The target was a GNAT family acetyltransferase: MIRKVSIKDAKYLRDITAEELGYDVTLEFMERQIKKLVVDEEKHFIIVYEKEEIGIPIGYVHAELYESIYSEPMFNVLGLAVTKHCQTSGVGRALMEALEEEAKRRNLIGIRLNSSEKRMNAHQFYEHIGYISDKKQKRFLKVF

The starting minibinder was: SPELVRIAAEMRGTEGPTYDQAARWRSGLQRLLAEGDPDGDVIRYLIEHTELDMERALAAANQ

Co-folded model of the target and the binder:
């Protein structure tokens, strides 16, 4: 079952995010971010795949509204993760399909994302569900 | 299975479980996996989660 994220999902999403995406944060940090971000429903869309009858999330997708002075609005995927134990069950496809349904409901022109060159399995997954890889980019960072 | 649902509910309802609570959950999940529960993928995921809970409980107890 796919549903909007709840604060009680944080302990499972923390572990999924650390194991599958490599971002290891505290439970308190994850809870704070979820609580903060879900208040702004126009900007953030966070949904989970809950295993029916068991009631735990086994995957999630987080998208933000992406717009610039030269483009129509889109979703930008900030994270898509499914526990490695359930990756053959179509959970990632179901999450992306639900995101696409929401994008259409909002009249967004599409969905975009960046994926690290090292994530070959993710690249194959996106291509299999109809995404096109059209360019590469360098990431620049300055920390203050 | 009803036992899996019960264990999952306890895990969802418990923040910061003790080592012994998490170990009890892990043992129950391992038994369900050995018995061929149809949700084996989810059980393996929950076992991993209980192992993290056990590690966290040990770290807290040692300080």
């Amino acid at each position: 079952m796919i549903r909007k994220v709840s604060i009680k999902d944080a302990k499972y999403l923390r572990d999924i995010t650390a194991e599958e995406l490599g971002y290891d944060v505290t439970l308190e940090f994850m809870e704070r971010q979820i609580k903060k971000l879900v208040v702004d429903e126009e900007k953030h869309f966070i949904i989970v795949y809950e295993k029916e009858e068991i009631g735990i999330p086994i995957g999630y997708v987080h998208a933000e509204l992406y717009e610039s002075i030269y483009s129509e609005p889109m979703f930008n995927v900030l994270g898509l993760a499914v526990t490695k134990h359930c990756q053959t069950s179509g959970v990632g496809r179901a999450l992306m399909e639900a995101l696409e349904e929401e994008a259409k409901r909002r009249n967004l022109i599409g969905i975009r994302l960046n994926s690290s060159e090292k994530r070959m399995n993710a690249h194959q997954f996106y291509e299999h569900i109809g995404y096109i890889s059209d360019k590469k980019q360098k990431r620049f960072l300055k920390v203050f | 299975s009803p036992e899996l649902v019960r264990i999952a509910a306890e895990m969802r309802g418990t923040e910061g479980p003790t080592y012994d609570q998490a170990a009890r959950w892990r043992s129950g999940l391992q038994r369900l996996l050995a018995e061929g529960d149809p949700d084996g993928d989810v059980i393996r995921y929950l076992i991993e989660h209980t192992e993290l809970d056990m590690e966290r409980a040990l770290a807290a107890a040692n300080q």

Nothing was measured in a lab, so every structure and every effect described here is a computed prediction.

The first variant was Y45F, in the binder's third helix. The tyrosine lay against the target's I16, I56, I58, T83 and H85 and hydrogen-bonded to the backbone of P57. The predicted effect was strongly positive, and this became the incumbent, the design on which further mutations were made. Phenylalanine gave up the hydrogen bond but kept the packing and added the target's Y12, while the binder's A8 and H49 gained contacts with target I56 and K11, respectively. This largely nonpolar site probably suited a ring that could settle without having to satisfy a hydroxyl.

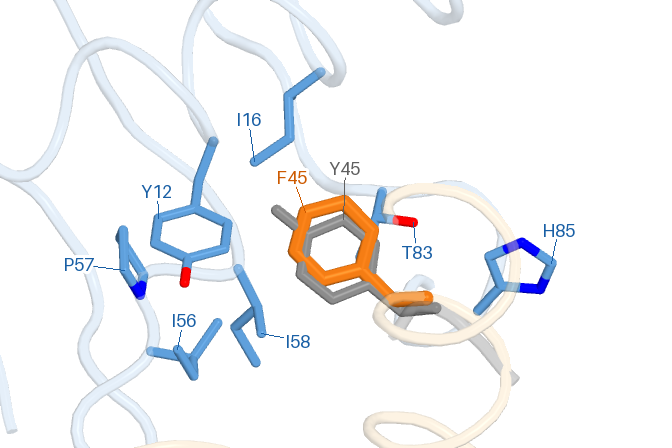
Y45F, with the old side chain in gray, the new one in orange, and target Y12, I16, I56, P57, I58, T83 and H85 in blue. The close-ups each come from a single predicted structure, whose polar contacts are dashed; a bond that most other predictions lack is treated as absent in the text.

Next door, R44T replaced an arginine that rested on the target's H85. The calculation disfavored it, so R44 stayed. Threonine still touched H85, and the binder's E48 even gained a hydrogen bond to that histidine. The contacts did not explain the loss, though threonine's lower helix propensity may have contributed.

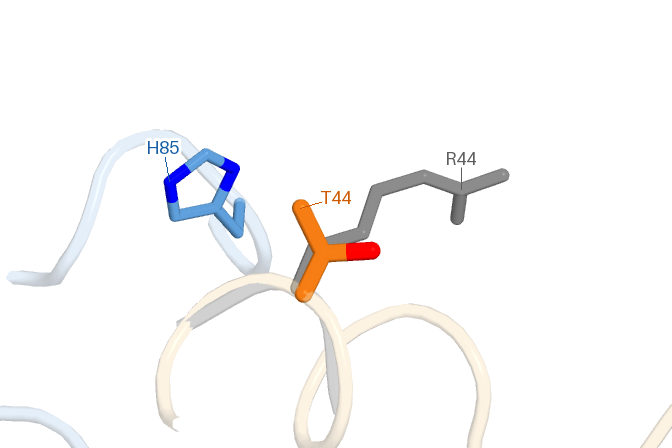
R44T beside the target's H85.

T14W+D41H changed both a loop residue with a backbone hydrogen bond to the target's K11 and a helix 3 residue lying against the target's C86. The predicted effect was negative, and the pair was dropped. W14 kept the backbone bond, while H41 traded the C86 contact for a hydrogen bond to the backbone of target H85. Either mutation, or both, could have been responsible.

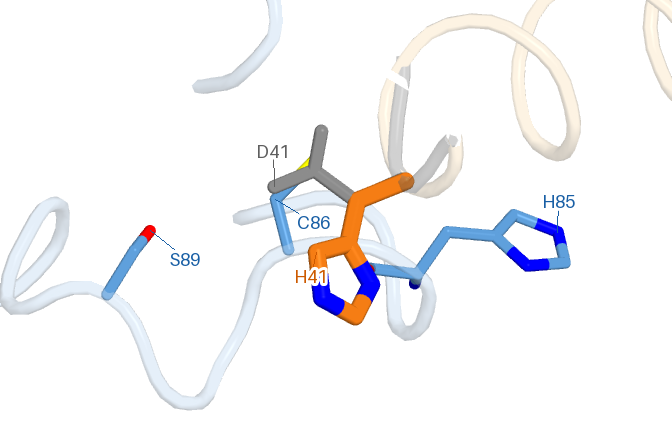
D41H with target H85, C86 and S89.

D41T altered that same aspartate, the one touching target C86, on its own. It was disfavored and set aside. Threonine only grazed the target's H85 and C86, and the binder's A8 lost contact with target I54. Aspartate often suits the beginning of a helix, so both local structure and packing may have suffered.

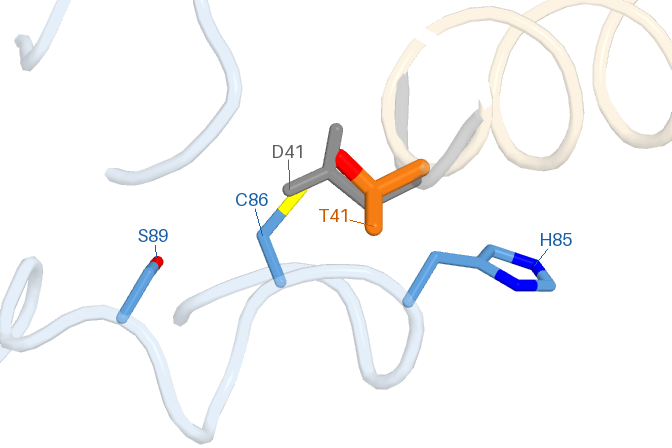
D41T near target H85, C86 and S89.

E15R reversed a charge in the loop after the binder's first helix, where the glutamate sat close to the target's likewise negative E31. The calculation favored this variant, making it the incumbent. Arginine formed a salt bridge with E31 and lay against target L27, although the binder's R12 lost its backbone hydrogen bond to target K11. Turning repulsion into attraction was the likely benefit.

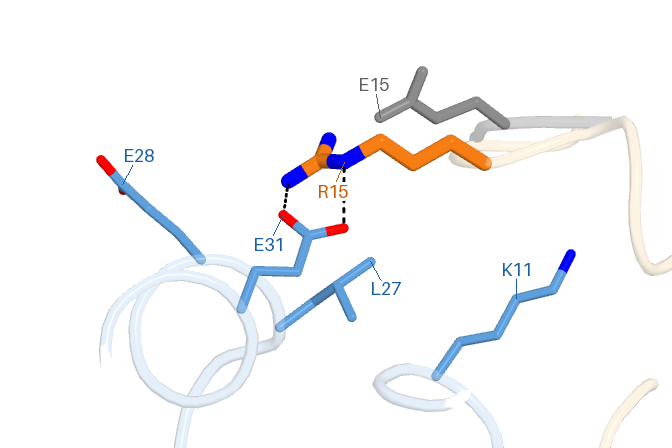
E15R with target K11, L27, E28 and E31.

L58R fell late in helix 3, where leucine had no lasting contact with the target. The predicted effect was neutral, and L58 was retained. Arginine found no steady partner either, as might be expected for a position outside the interface.

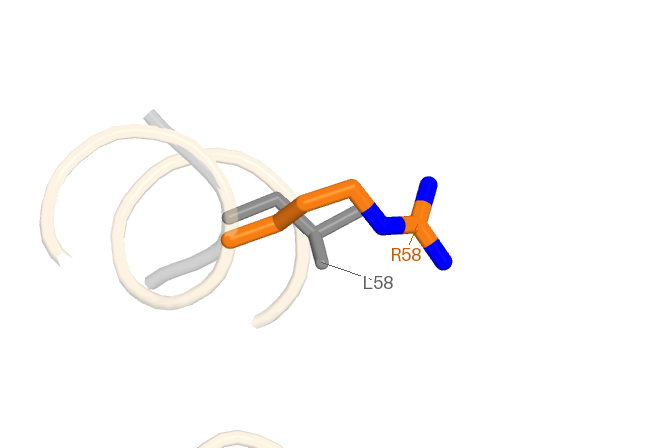
L58R, with no target residue near enough to be drawn.

F45Y put the hydroxyl back on the ring that now touched the target's Y12, I16, I56, T83 and H85. Its predicted effect was negative, so phenylalanine remained. Tyrosine recovered the hydrogen bond to the target's P57 backbone and touched I58 but left Y12, while the binder's D39 and D41 lost their contacts with target I54 and C86. The hydrogen bond apparently did not compensate for the altered packing.

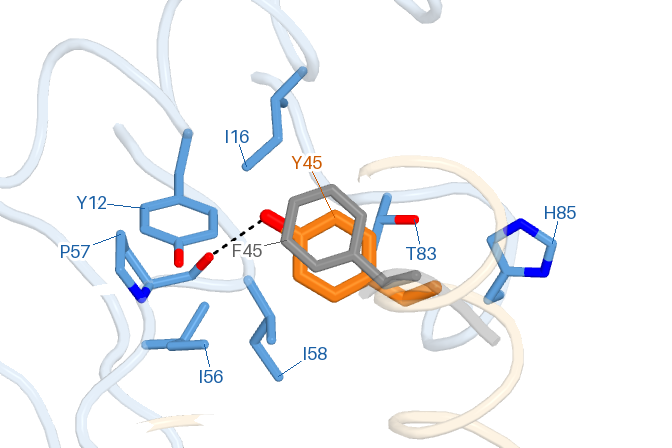
F45Y among target Y12, I16, I56, P57, I58, T83 and H85.

D39N removed the charge from a binder loop residue that leaned on the target's I54. The calculation was indifferent, and the incumbent stood. Asparagine made the same contact, suggesting that the charge mattered little there.

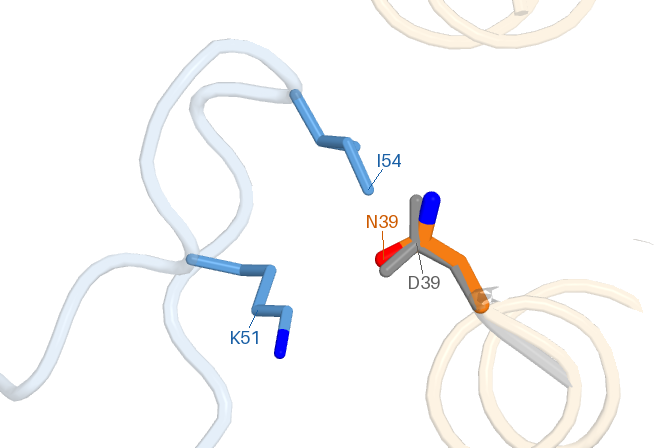
D39N next to target K51 and I54.

V42L enlarged a helix 3 side chain nestled against the target's K51 and I54. This was disfavored, and valine was kept. Leucine reached the same two residues, but the binder's D39 lost target I54, D41 lost target C86, and F45 shifted from target I56 to I58. The extra bulk probably nudged its neighbors out of place.

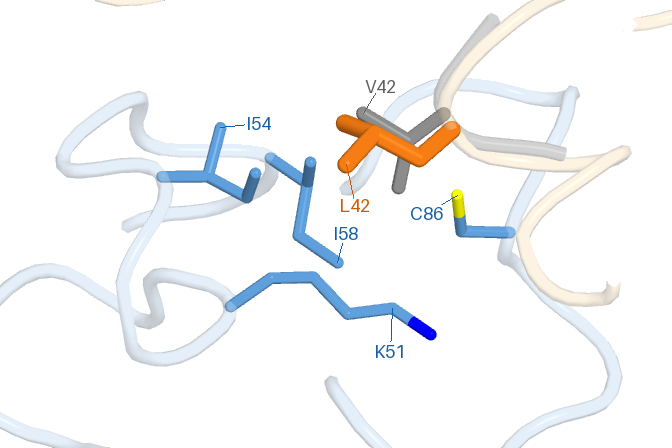
V42L with target K51, I54, I58 and C86.

E48D shortened a helix 3 glutamate that formed a salt bridge with the target's K84 and a hydrogen bond with H85, but also sat near the target's negative E19. The prediction hardly moved, so E48 stayed. Aspartate kept the hydrogen bond and rested against H85, losing both the salt bridge and the proximity to E19. Removing an attraction and a repulsion together may have left the balance unchanged.

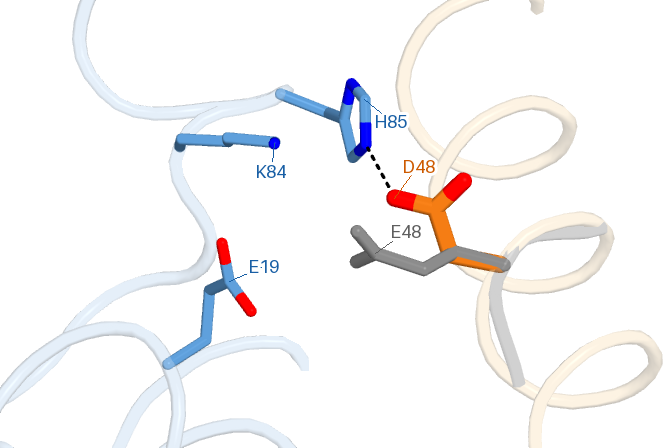
E48D with target E19, K84 and H85.

F45I put a branched aliphatic side chain in place of the ring contacting target Y12, I16, I56, T83 and H85. The calculation strongly disfavored it, and it was discarded. Isoleucine touched the target's I58, T83, H85 and C86 but no longer Y12, I16 or I56. The binder's A8, R12 and D39 also lost contacts along the target's I54 to I56 loop, and its E48 came near the like charge of target E20. Hydrophobicity alone seemed insufficient without the reach and flat shape of a ring.

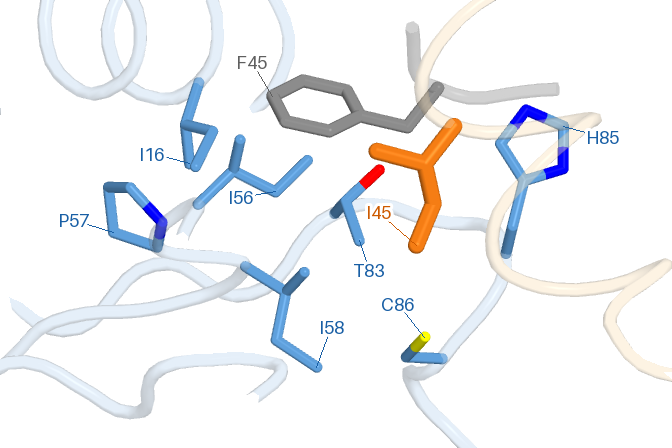
F45I among target I16, I56, P57, I58, T83, H85 and C86.

R15G removed the loop side chain that lay on the target's L27 and paired with E31. The predicted effect was negative, and arginine stayed. Glycine merely brushed target K11 and L27. This suggested that arginine contributed through its own contacts, beyond replacing a repulsive glutamate, although glycine may also have loosened the loop.

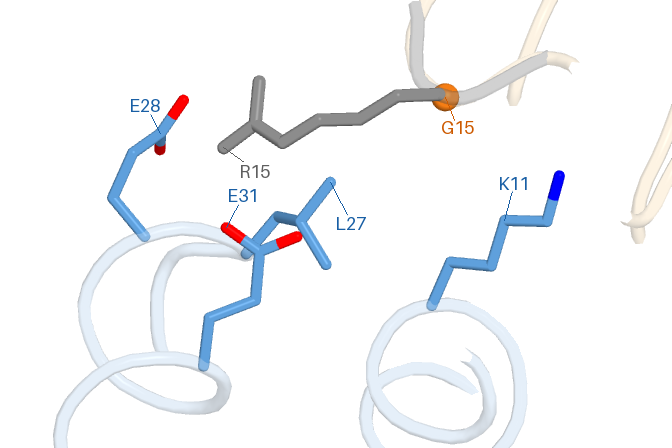
R15G with target K11, L27, E28 and E31.

G13A+L52K changed a glycine at the end of helix 1, which had no persistent target contact, and a helix 3 leucine that touched the target's D15. The pair was favored, and both mutations entered the incumbent. A13 still had no steady partner, whereas K52 kept the D15 contact and added packing and a salt bridge with target E19. The binder's E48 lost its hydrogen bond to target H85. Lysine plausibly suited the acidic patch and alanine may have steadied the helix, but neither was tested alone.

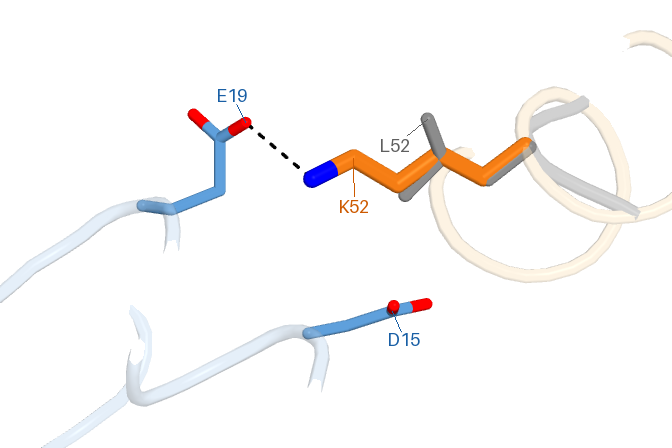
L52K facing the target's D15 and E19.

G16V added a side chain at a binder loop position with no regular target contact. The predicted effect was positive, and V16 was carried forward. Valine only skimmed the target's L27, so contacts explained little. It may have restricted the loop's motion next to the binder's R15.

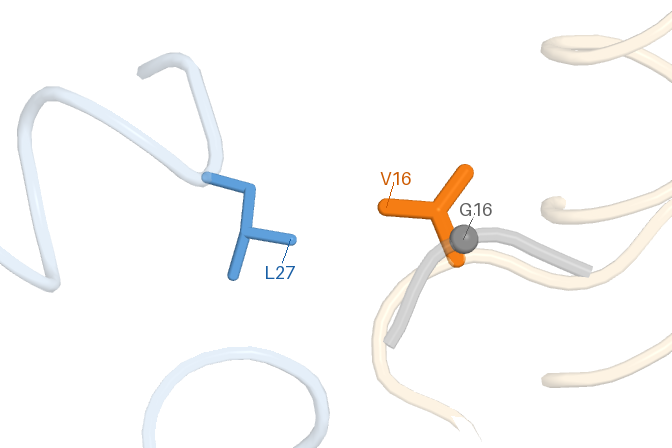
G16V near the target's L27.

In helix 1, V5N replaced a valine that by then had only a glancing contact with the target's E53. It was neither favored nor disfavored, and V5 remained. Asparagine was just within reach of target E53 and I54, consistent with a tolerant position at the rim of the interface.

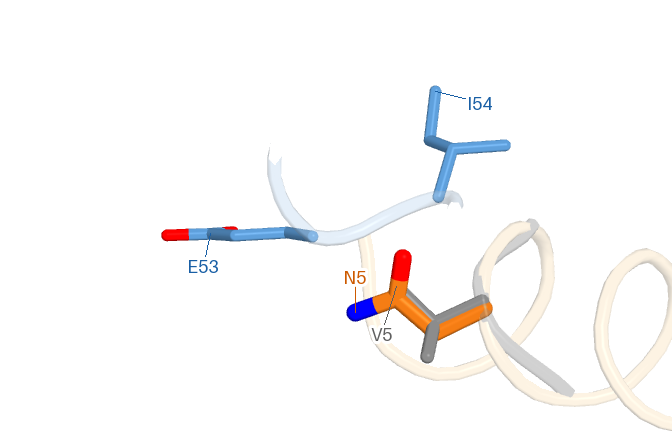
V5N beside target E53 and I54.

R12K exchanged a helix 1 arginine that hydrogen-bonded to the target's I54 backbone and lay across G55 and I56. No appreciable effect was predicted, and the incumbent was unchanged. Lysine kept only the I56 contact, so the arginine's other interactions appeared dispensable.

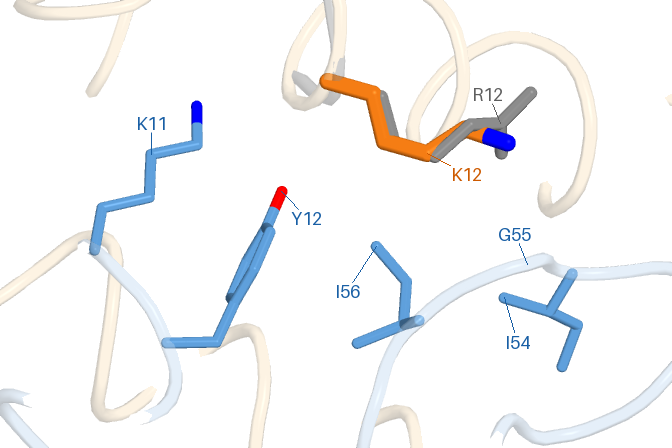
R12K with target K11, Y12, I54, G55 and I56.

F45Y was then tried on the updated incumbent, whose phenylalanine still touched target Y12, I16, I56, T83 and H85. The calculation again disfavored it, and F45 stayed. Tyrosine bonded to the target's P57 backbone and reached I58, but this time lost both Y12 and I56, while the binder's D39 came away from target I54. Satisfying the hydroxyl again seemed to come at the expense of packing.

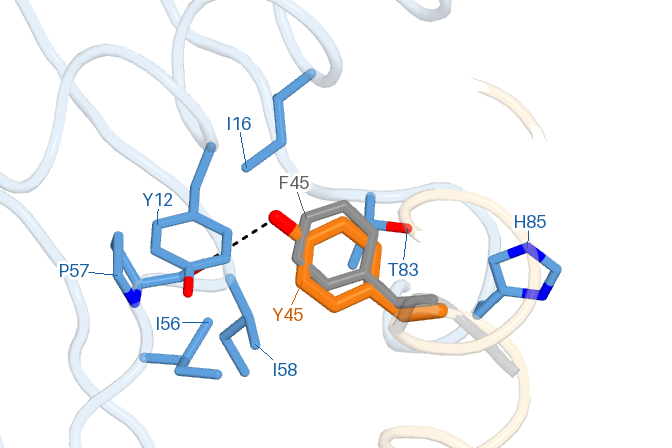
F45Y in the updated binder, with target Y12, I16, I56, P57, I58, T83 and H85.

L4Y introduced a ring early in helix 1, where leucine rested on the target's I54. The prediction was essentially unchanged, and the mutation was not adopted. Tyrosine kept that contact. The binder's V42 and F45 gained target I58, but A8 lost target I56, and D39 and V42 lost target I54, so the packing seemed to rearrange without a net gain.

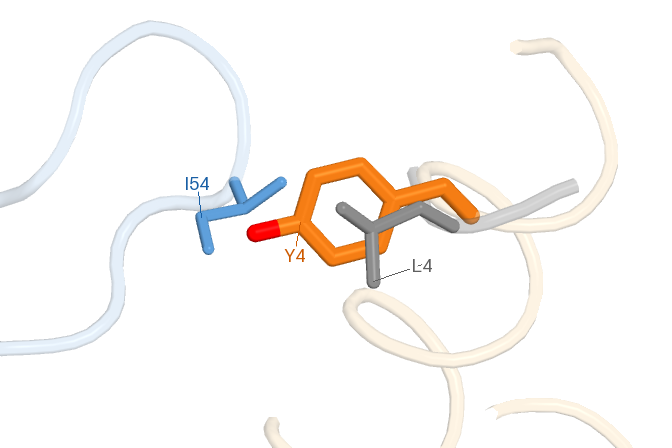
L4Y beside the target's I54.

D39N+H49F altered the loop aspartate, which now formed a salt bridge with target K51 as well as touching I54, and a helix 3 histidine that lay against target K11 and Y12 and hydrogen-bonded to D15. The combined predicted effect was neutral, and neither was kept. N39 retained only the I54 contact, F49 touched all of the histidine's partners without the hydrogen bond, and the binder's K52 lost contact with target D15. Neither polar interaction looked essential, though opposing effects of the two mutations could not be excluded.

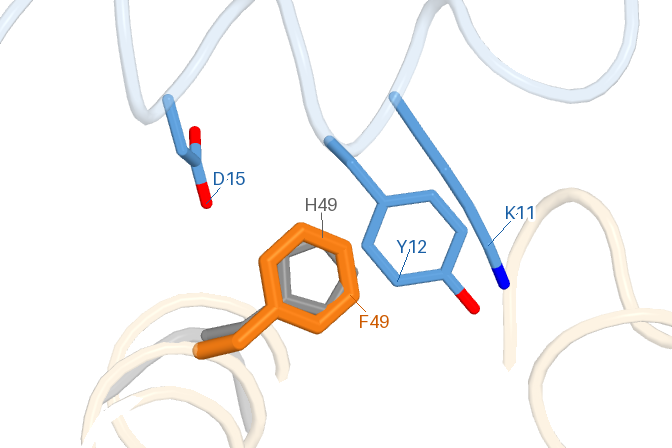
H49F with target K11, Y12 and D15.

The best design overall carried G13A+E15R+G16V+Y45F+L52K. The calculation strongly favored it over the starting binder and modelled its interface with confidence.

Its sequence was: SPELVRIAAEMRATRVPTYDQAARWRSGLQRLLAEGDPDGDVIRFLIEHTEKDMERALAAANQ

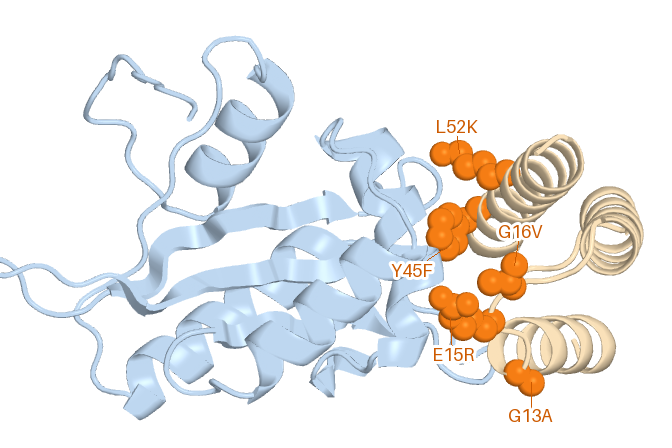
The whole final complex, with the target in pale blue, the binder in pale orange, and side chains that differ from the start as orange spheres.

Against this target, the predictions favored above all a phenylalanine at binder position 45, seated among the target's Y12, I16, I56, T83 and H85. Tyrosine was disfavored there despite its hydrogen bond, and isoleucine strongly so. Around that ring, the calculation preferred the compact V42 to leucine, and D41 and R44 to threonine.

Farther out, the predictions favored positive side chains facing the target's acidic patches. Arginine at binder position 15, which ended up paired with target E28 and E31, was preferred to both glutamate and glycine. Lysine at 52, by target D15 and E19, was favored together with alanine at 13, and valine was preferred to glycine at 16. Binder positions 4, 5, 12, 39, 48 and 58 tolerated the mutations tried, as did 49 alongside D39N. By these predictions, the main things to avoid were losing or hydroxylating the ring at 45, adding bulk at 42, and placing a negative charge opposite the target's E31.